Target, the DUF3757 domain-containing protein of Arsenophonus nasoniae: MIAEKTTVQSFEGGLAIAESQSAPIKFQYCTYRVGVDKTLDMRFTPKNEKEFTIQTVGNLWKEEAGPFGLIYKVCEKTAPENCKFTIRQ

Starting design, an 89-residue minibinder: QSLKKKKLLEKLIEIIIKAIRIARKKKKKSPPTSAFQFHKPIVNLDMSVEDKIEFLGFIIRLLFRKSNPKEGEETFKKYRDELIKQNNQ

Co-folded model of the target and the binder:
């Protein structure tokens, strides 16, 4: 397959998901705009198979209740440096 | 057993991410049209009809979070009724 060149135009936001209020965050995605009606979702995926968790950094992550006790945190309409997170293994 | 729970969670999160991606689009496309694509993926989840209804409600709220709440409620009722109908077959 010939690789297509994709140019990121802007950062749309971050998303972090935990299985419950008290559970560590296990899922993190970043969304980037690559066209007028096109976005690209980049999921954090470690190279190894070790368990990991995510810690959101800063006060611009907004927490919302999801289904089945899921908790998701949304960071959007801001620069990517305001949607930072750290990885714990 | 634990693997099946993990696979279901991954499917739920993939659907959530798709809904958020659509909600982040700057397109003026009607939210009810965007909701149509989620009905079949939710019907096909390996969970109870009650849990499918709860998840459907959450997805509809995501899609309509910046729109008229009344349209979201009407869309939810339509697809909930269709989901229940298919479950009784």
């Amino acid at each position: 397959m010939i690789a297509e060149k994709t140019t990121v135009q802007s950062f749309e936001g971050g998303l972090a998901i935990a299985e419950s209020q008290s559970a560590p965050i296990k899922f993190q995605y970043c969304t980037y705009r690559v066209g007028v009606d096109k976005t690209l979702d980049m999921r954090f995926t470690p190279k190894n198979e070790k368990e990991f968790t995510i810690q959101t950094v800063g006060n611009l992550w907004k927490e919302e209740a999801g289904p089945f006790g899921l908790i998701y945190k949304v960071c959007e309409k801001t620069a990517p440096e305001n949607c930072k997170f750290t990885i714990r293994q | 057993q634990s693997l099946k729970k993990k696979k279901l969670l991954e499917k739920l999160i993939e659907i959530i991410i798709k809904a958020i991606r659509i909600a982040r689009k700057k397109k003026k496309k009607s939210p009810p049209t965007s909701a149509f694509q989620f009905h079949k993926p939710i019907v096909n989840l390996d969970m109870s009809v009650e849990d499918k209804i709860e998840f459907l409600g959450f997805i509809i709220r995501l899609l309509f979070r910046k729109s008229n709440p009344k349209e979201g409620e009407e869309t939810f009722k339509k697809y909930r009724d269709e989901l229940i109908k298919q479950n009784n077959q």

The site lay mostly on target strands, with hydrophobic residues such as L15, I17, F27, Y29, P67, L70 and Y72, the loop residue F68, and the charged D41, R43 and E76. The binder met it mainly through helix 1 and helix 3. All structures and binding effects here were inferred by computation, and none was observed experimentally.

## Trial 1

F58V appeared detrimental to predicted binding. In binder helix 3, F58 had rested against target G66, P67 and Y72, and the variant could not be placed with confidence. Valine was probably too short to cover this surface. The starting design remained the current lead.

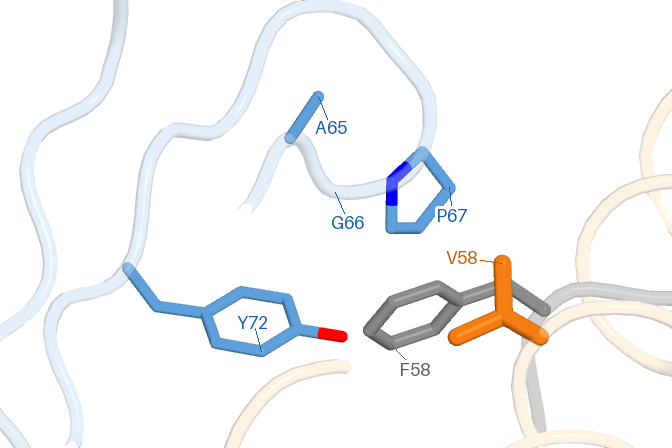
F58V near target A65, G66, P67 and Y72, with the old side chain gray, the new one orange and target residues blue, as in all close-ups. Each close-up shows one of several predicted models, with close polar atoms joined by dashes; the text goes by what most predictions agree on, which may be fewer bonds.

## Trial 2

After E10D and K25R, the binder was predicted to bind much as before, and neither was kept. In helix 1, the shorter D10 lost the salt bridge to target R43 and only grazed F27. Loop residue R25 brushed target R33 and D37, making as little contact as the lysine had. The salt bridge seemed dispensable.

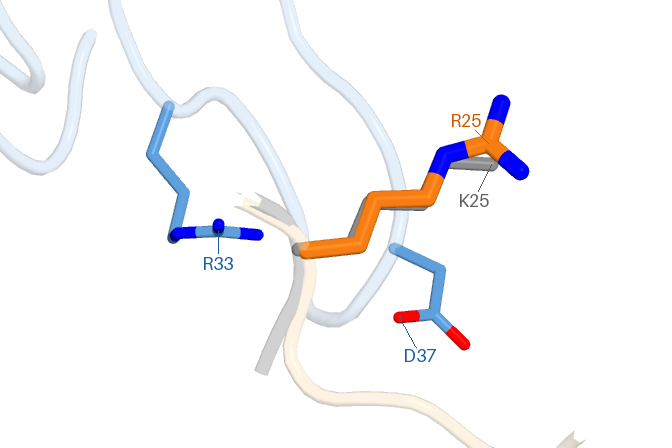
K25R beside target R33 and D37.

## Trial 3

Following L12A and F55Y, the complex was predicted to be far less stable, and the pair was dropped. Binder L12 in helix 1 and F55 in helix 3 had both pressed against target F68, with F55 also covering P67. No reliable pose emerged. Removing carbon and adding a hydroxyl could each have spoiled the nonpolar packing around this loop.

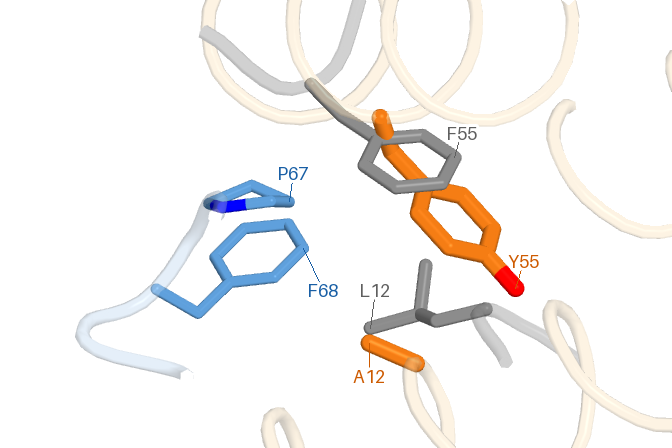
F55Y and L12A with target P67 and F68.

## Trial 4

L9F in the binder was expected to leave affinity intact, and the current lead stood. The ring met target E19, F27 and L70, just as leucine had in helix 1. A few contacts elsewhere faded, including that between binder I13 and target Y29. The extra bulk seemed tolerated but unrewarded.

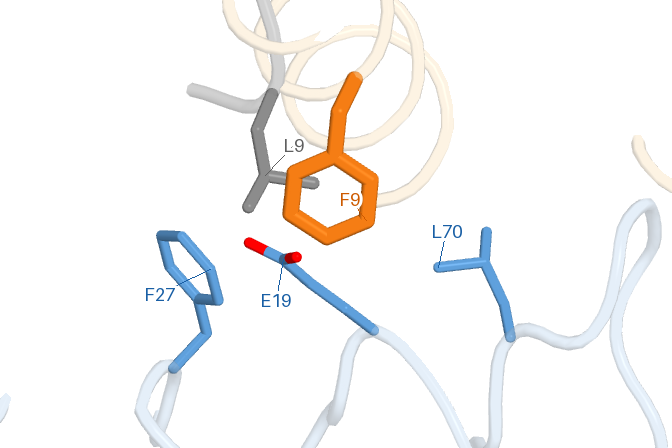
L9F against target E19, F27 and L70.

## Trial 5

The takeaway for I13L with R21P was that predicted binding deteriorated sharply, so both were discarded. Binder I13 had sat against target I17, F27 and Y29, while R21 had touched T39 and formed a salt bridge with D41. The variant's placement was uncertain. Proline removes the charge and tends to break helices, making it the likelier cause, though I13L was not tested alone.

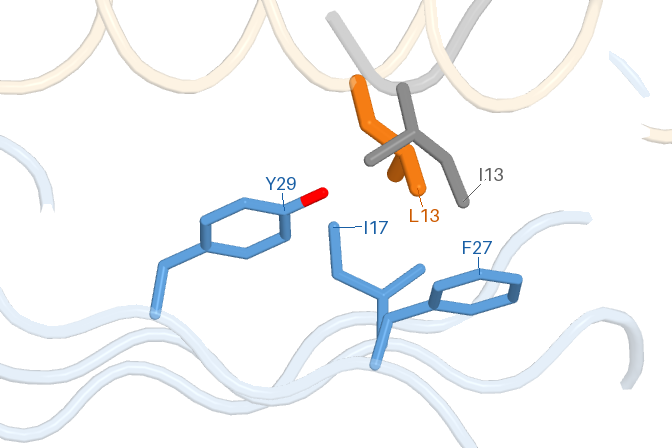
I13L among target I17, F27 and Y29.

## Trial 6

The variant carrying I17A and K26R was modelled to bind more strongly than the current lead, and replaced it. In binder helix 1, A17 kept the contact with target Y29 but gave up the one with L15. Loop position 26 had no lasting target contact before or after. A smaller residue may have let the helix settle better, but the contacts did not explain the gain.

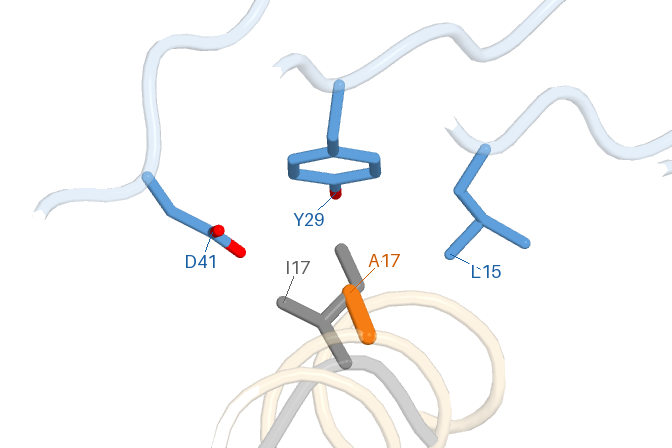
I17A near target L15, Y29 and D41.

## Trial 7

E10A with R21E appeared highly detrimental to predicted binding and was rejected. In the current lead, binder E10 lay against target F27 and R21 paired with D41. The variant had no dependable pose. Glutamate at 21 would face another acid, so repulsion was a plausible cause, although the alanine may have contributed.

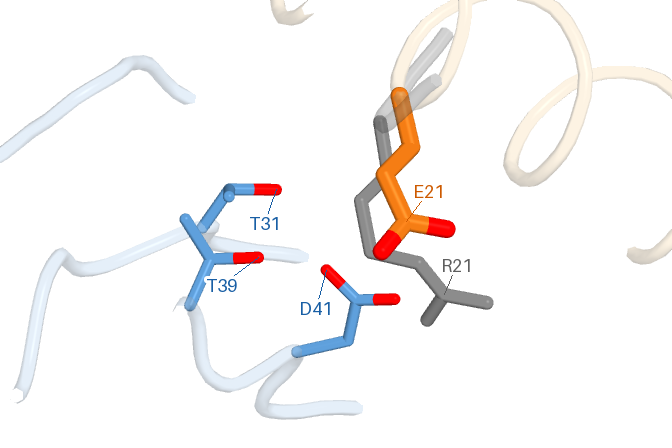
R21E beside target T31, T39 and D41.

## Trial 8

After E10M, the binder was expected to bind about as well as before, and the mutation was not adopted. Methionine lost the glutamate's contact with target F27 and only skimmed R43. Together with E10D, this suggested that binder position 10 contributed little and did not require a charge.

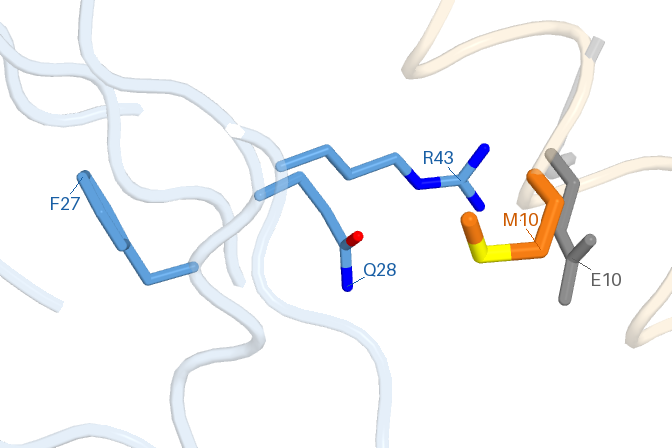
E10M near target F27, Q28 and R43.

## Trial 9

Following I16E and E54L, the modelled complex was much less stable, and the current lead was unchanged. Binder I16 in helix 1 had leaned on target P67, and E54 in helix 3 on F68. No trustworthy pose was found. Burying a carboxylate against proline would be costly, but the two effects could not be separated.

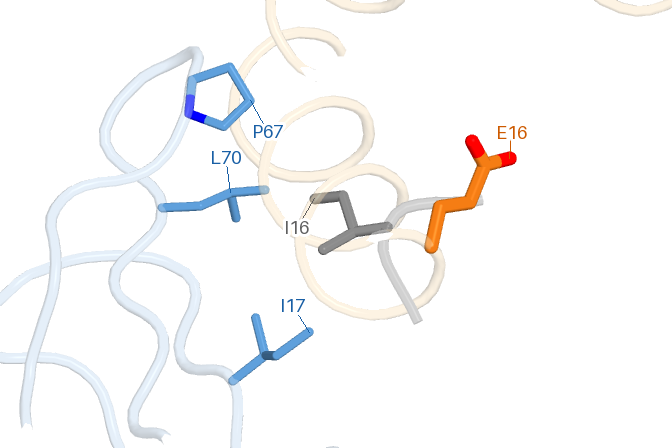
I16E, laid onto the earlier design's pose, with target I17, P67 and L70.

## Trial 10

L9N and R24H in the binder were expected to lower affinity and were set aside. Polar N9 lost the leucine's contacts with target E19, F27 and L70. At the far end of helix 1, H24 touched target G13 and T31 but lacked arginine's salt bridge to E76 and hydrogen bond to the G14 backbone. Neighboring contacts also shifted, and either loss could have mattered.

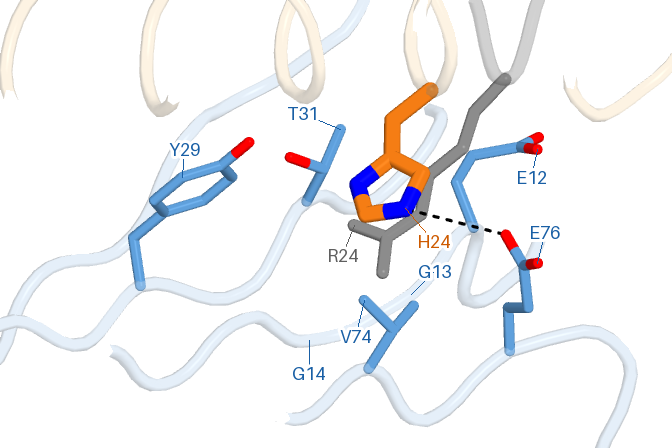
R24H with target E12, G13, G14, Y29, T31, V74 and E76.

## Trial 11

For L9M with L12I, the takeaway was that predicted binding improved, and this variant became the current lead. Binder M9 retained target E19 and L70 but left F27, while I12 met F68 as leucine had. Both positions stayed hydrophobic. A subtle change in fit may have helped, though no new contact accounted for it.

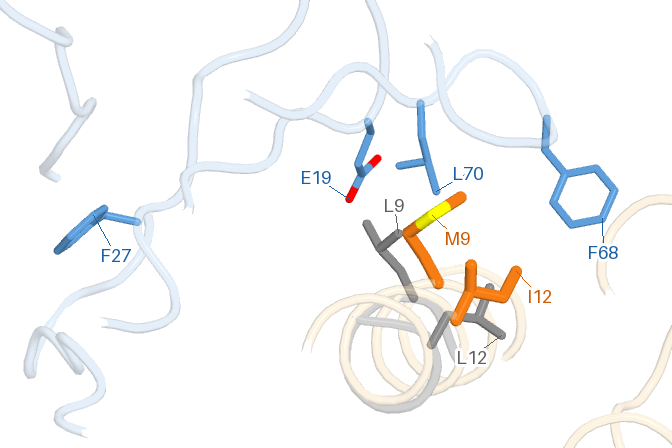
L9M and L12I with target E19, F27, F68 and L70.

## Trial 12

Computed binding of the variant with M9Y and M47F was far weaker than that of the current lead, which stayed. Binder Y9 kept target L70 but lost E19, and loop residue F47 still touched F68. These small changes did not explain so large a drop. Since phenylalanine had been tolerated at 9, the tyrosine hydroxyl or crowding at 47 seemed possible causes.

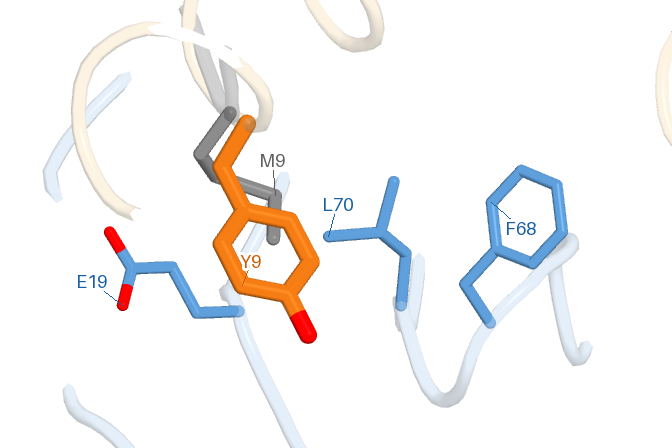
M9Y near target E19, F68 and L70.

## Trial 13

K6R with R24D appeared harmful to predicted binding and was not kept. Binder position 6 in helix 1 had no stable target contact in either form. D24 lost arginine's packing on target G13, G14 and E76, along with its hydrogen bond and salt bridge. The short, acidic side chain near E76 was the more probable cause.

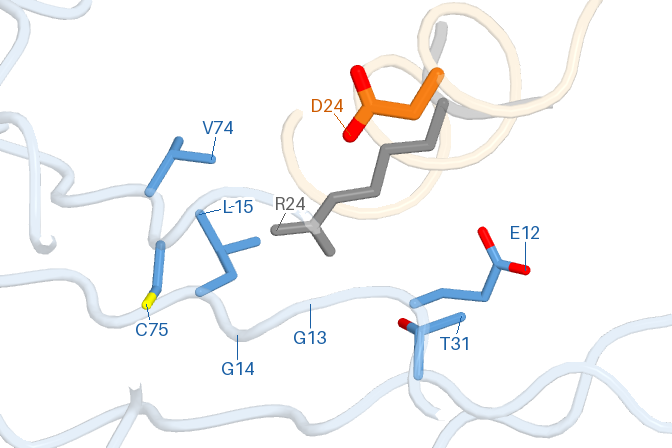
R24D with target E12, G13, G14, L15, T31, V74 and C75.

## Trial 14

After F58W, the binder was predicted to bind more tightly, and the variant became the current lead. Tryptophan preserved the packing on target G66, P67 and Y72 and added a hydrogen bond to the A65 backbone, presumably through its indole NH. Binder E10 also regained its salt bridge to target R43. Taken with F58V, this suggested that the surface favored a broad aromatic ring.

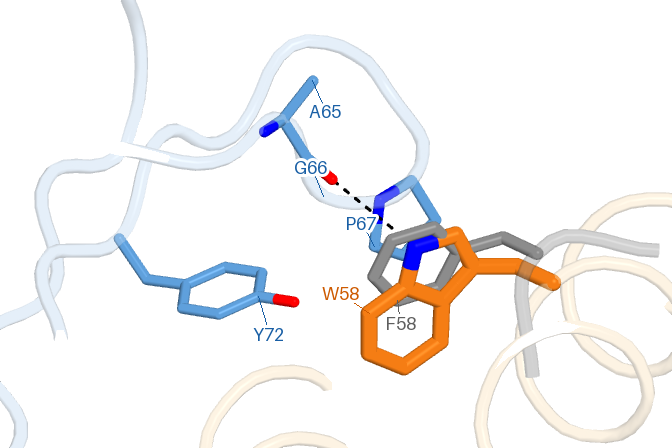
F58W against target A65, G66, P67 and Y72.

## Trial 15

Following R24T and D51I, the complex was computed to be far less stable, and both were rejected. Binder R24 had engaged target G13, G14 and E76, while D51 in helix 3 had bordered F68. The variant's pose was unresolved. Threonine could not have replaced arginine's reach or charge, and isoleucine may have added a clash.

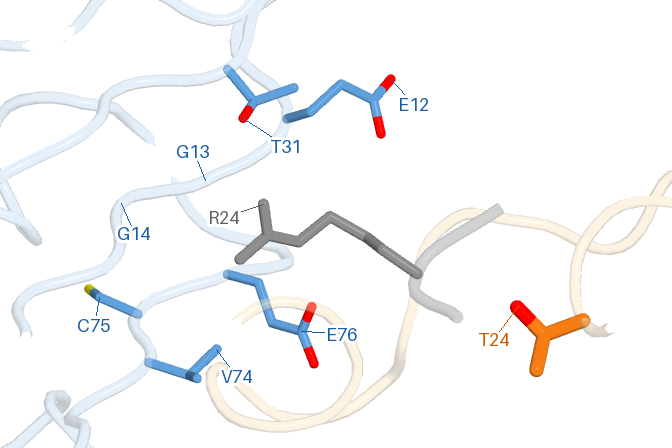
R24T, laid onto the earlier design's pose, with target E12, G13, G14, T31, V74, C75 and E76.

## Trial 16

M9V and I20W in the binder were expected to lower affinity greatly and were discarded. M9 had reached target E19 and L70, and I20 in helix 1 had fitted against L15 and Y72. Modelling gave no convincing pose. Tryptophan may have overfilled its space, while valine may have fallen short.

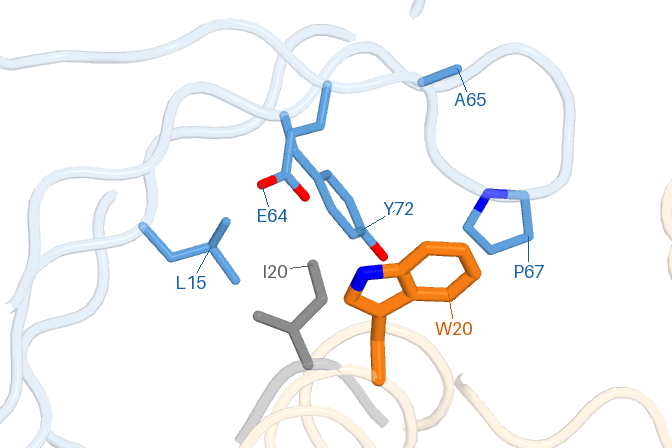
I20W near target L15, E64, A65, P67 and Y72.

## Trial 17

The takeaway for I13T with R24I was a decline in predicted binding, so the current lead held. Binder T13 only grazed target I17 and Q28, where isoleucine had packed against I17, F27 and L70. I24 touched target E76 without the salt bridge or the hydrogen bond to G14. Binder E10 and E14 also lost contacts, suggesting that helix 1 sat less snugly.

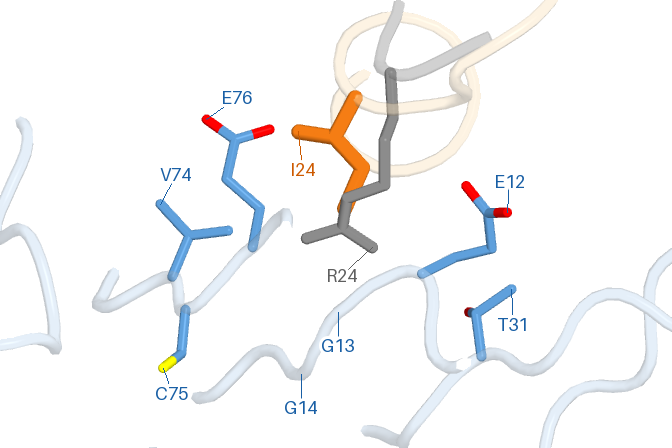
R24I with target E12, G13, G14, T31, V74, C75 and E76.

## Trial 18

The variant with M9I and I20Y was predicted to bind far more weakly than the current lead and was dropped. With no reliable pose, the fate of binder contacts from 9 to target E19 and L70, and from 20 to L15 and Y72, was unknown. As in trial 16, a large ring at 20 came with a beta-branched residue at 9, so either could have been responsible.

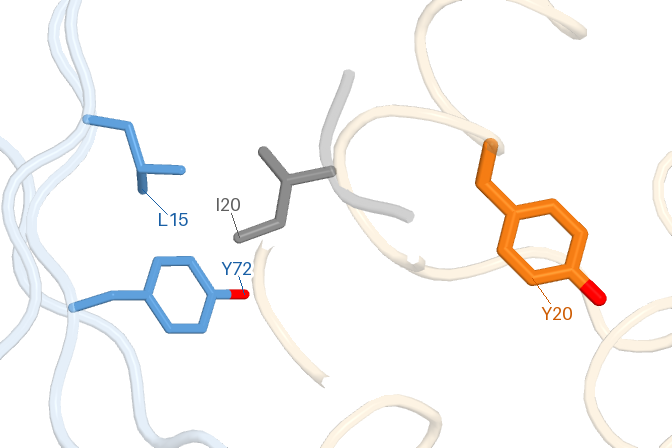
I20Y, laid onto the earlier design's pose, with target L15 and Y72.

## Trial 19

D51N with Y79L appeared beneficial to predicted binding, and both were carried forward. Binder N51 lay against target F68 as aspartate had, and position 79 in helix 4 made no persistent target contact. Removing a charge beside the ring may have helped, as might a change within the binder's fold. The only added contact, binder R26 near the like-charged target R33, did not explain the gain.

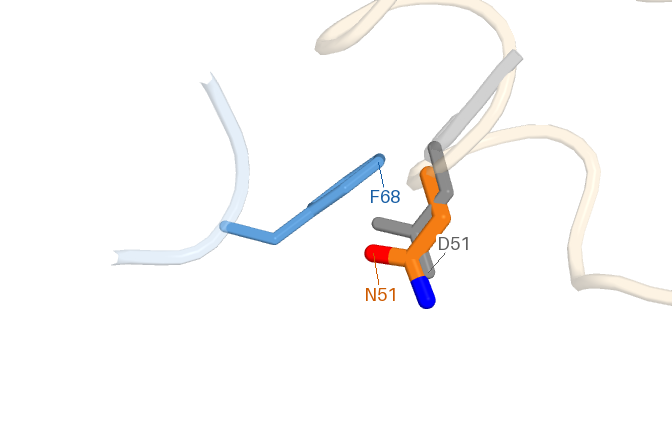
D51N beside target F68.

## The final design

The best design overall came from trial 19 and carried L9M, L12I, I17A, K26R, D51N, F58W and Y79L. Its interface was modelled with confidence, and its predicted binding was far better than the starting design's.

Final sequence: QSLKKKKLMEKIIEIIAKAIRIARKRKKKSPPTSAFQFHKPIVNLDMSVENKIEFLGWIIRLLFRKSNPKEGEETFKKLRDELIKQNNQ

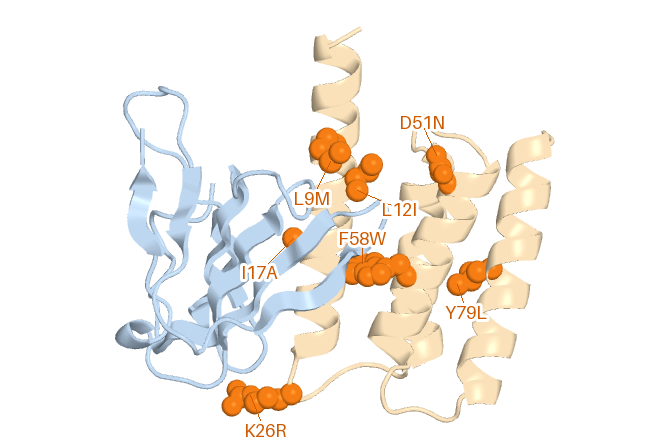
The whole final complex, with the target pale blue, the binder pale orange and side chains that differ from the start as orange spheres.

## What the target wants

The predictions favored close, largely nonpolar packing around target P67 and F68, supplied by binder I12, I16, M47 and F55, with N51 and E54 alongside. The clearest single gain came from tryptophan at binder 58, which covered target G66, P67 and Y72 and hydrogen-bonded to the A65 backbone.

Along binder helix 1, they favored methionine, leucine or phenylalanine at 9 against target L70, isoleucine at 13 against I17 and F27, and isoleucine at 20 against L15 and Y72. Alanine sufficed at 17, while 10 tolerated several side chains. Arginines at binder 21 and 24 paired with target D41 and E76, and every variant replacing either was predicted to bind worse.

The predictions argued against a small residue at binder 58. They also cautioned against acids or other replacements at 21 and 24, large rings at 20, and polar residues at 9, 13, 16 or 55, though these warnings were less certain because each came from paired mutations.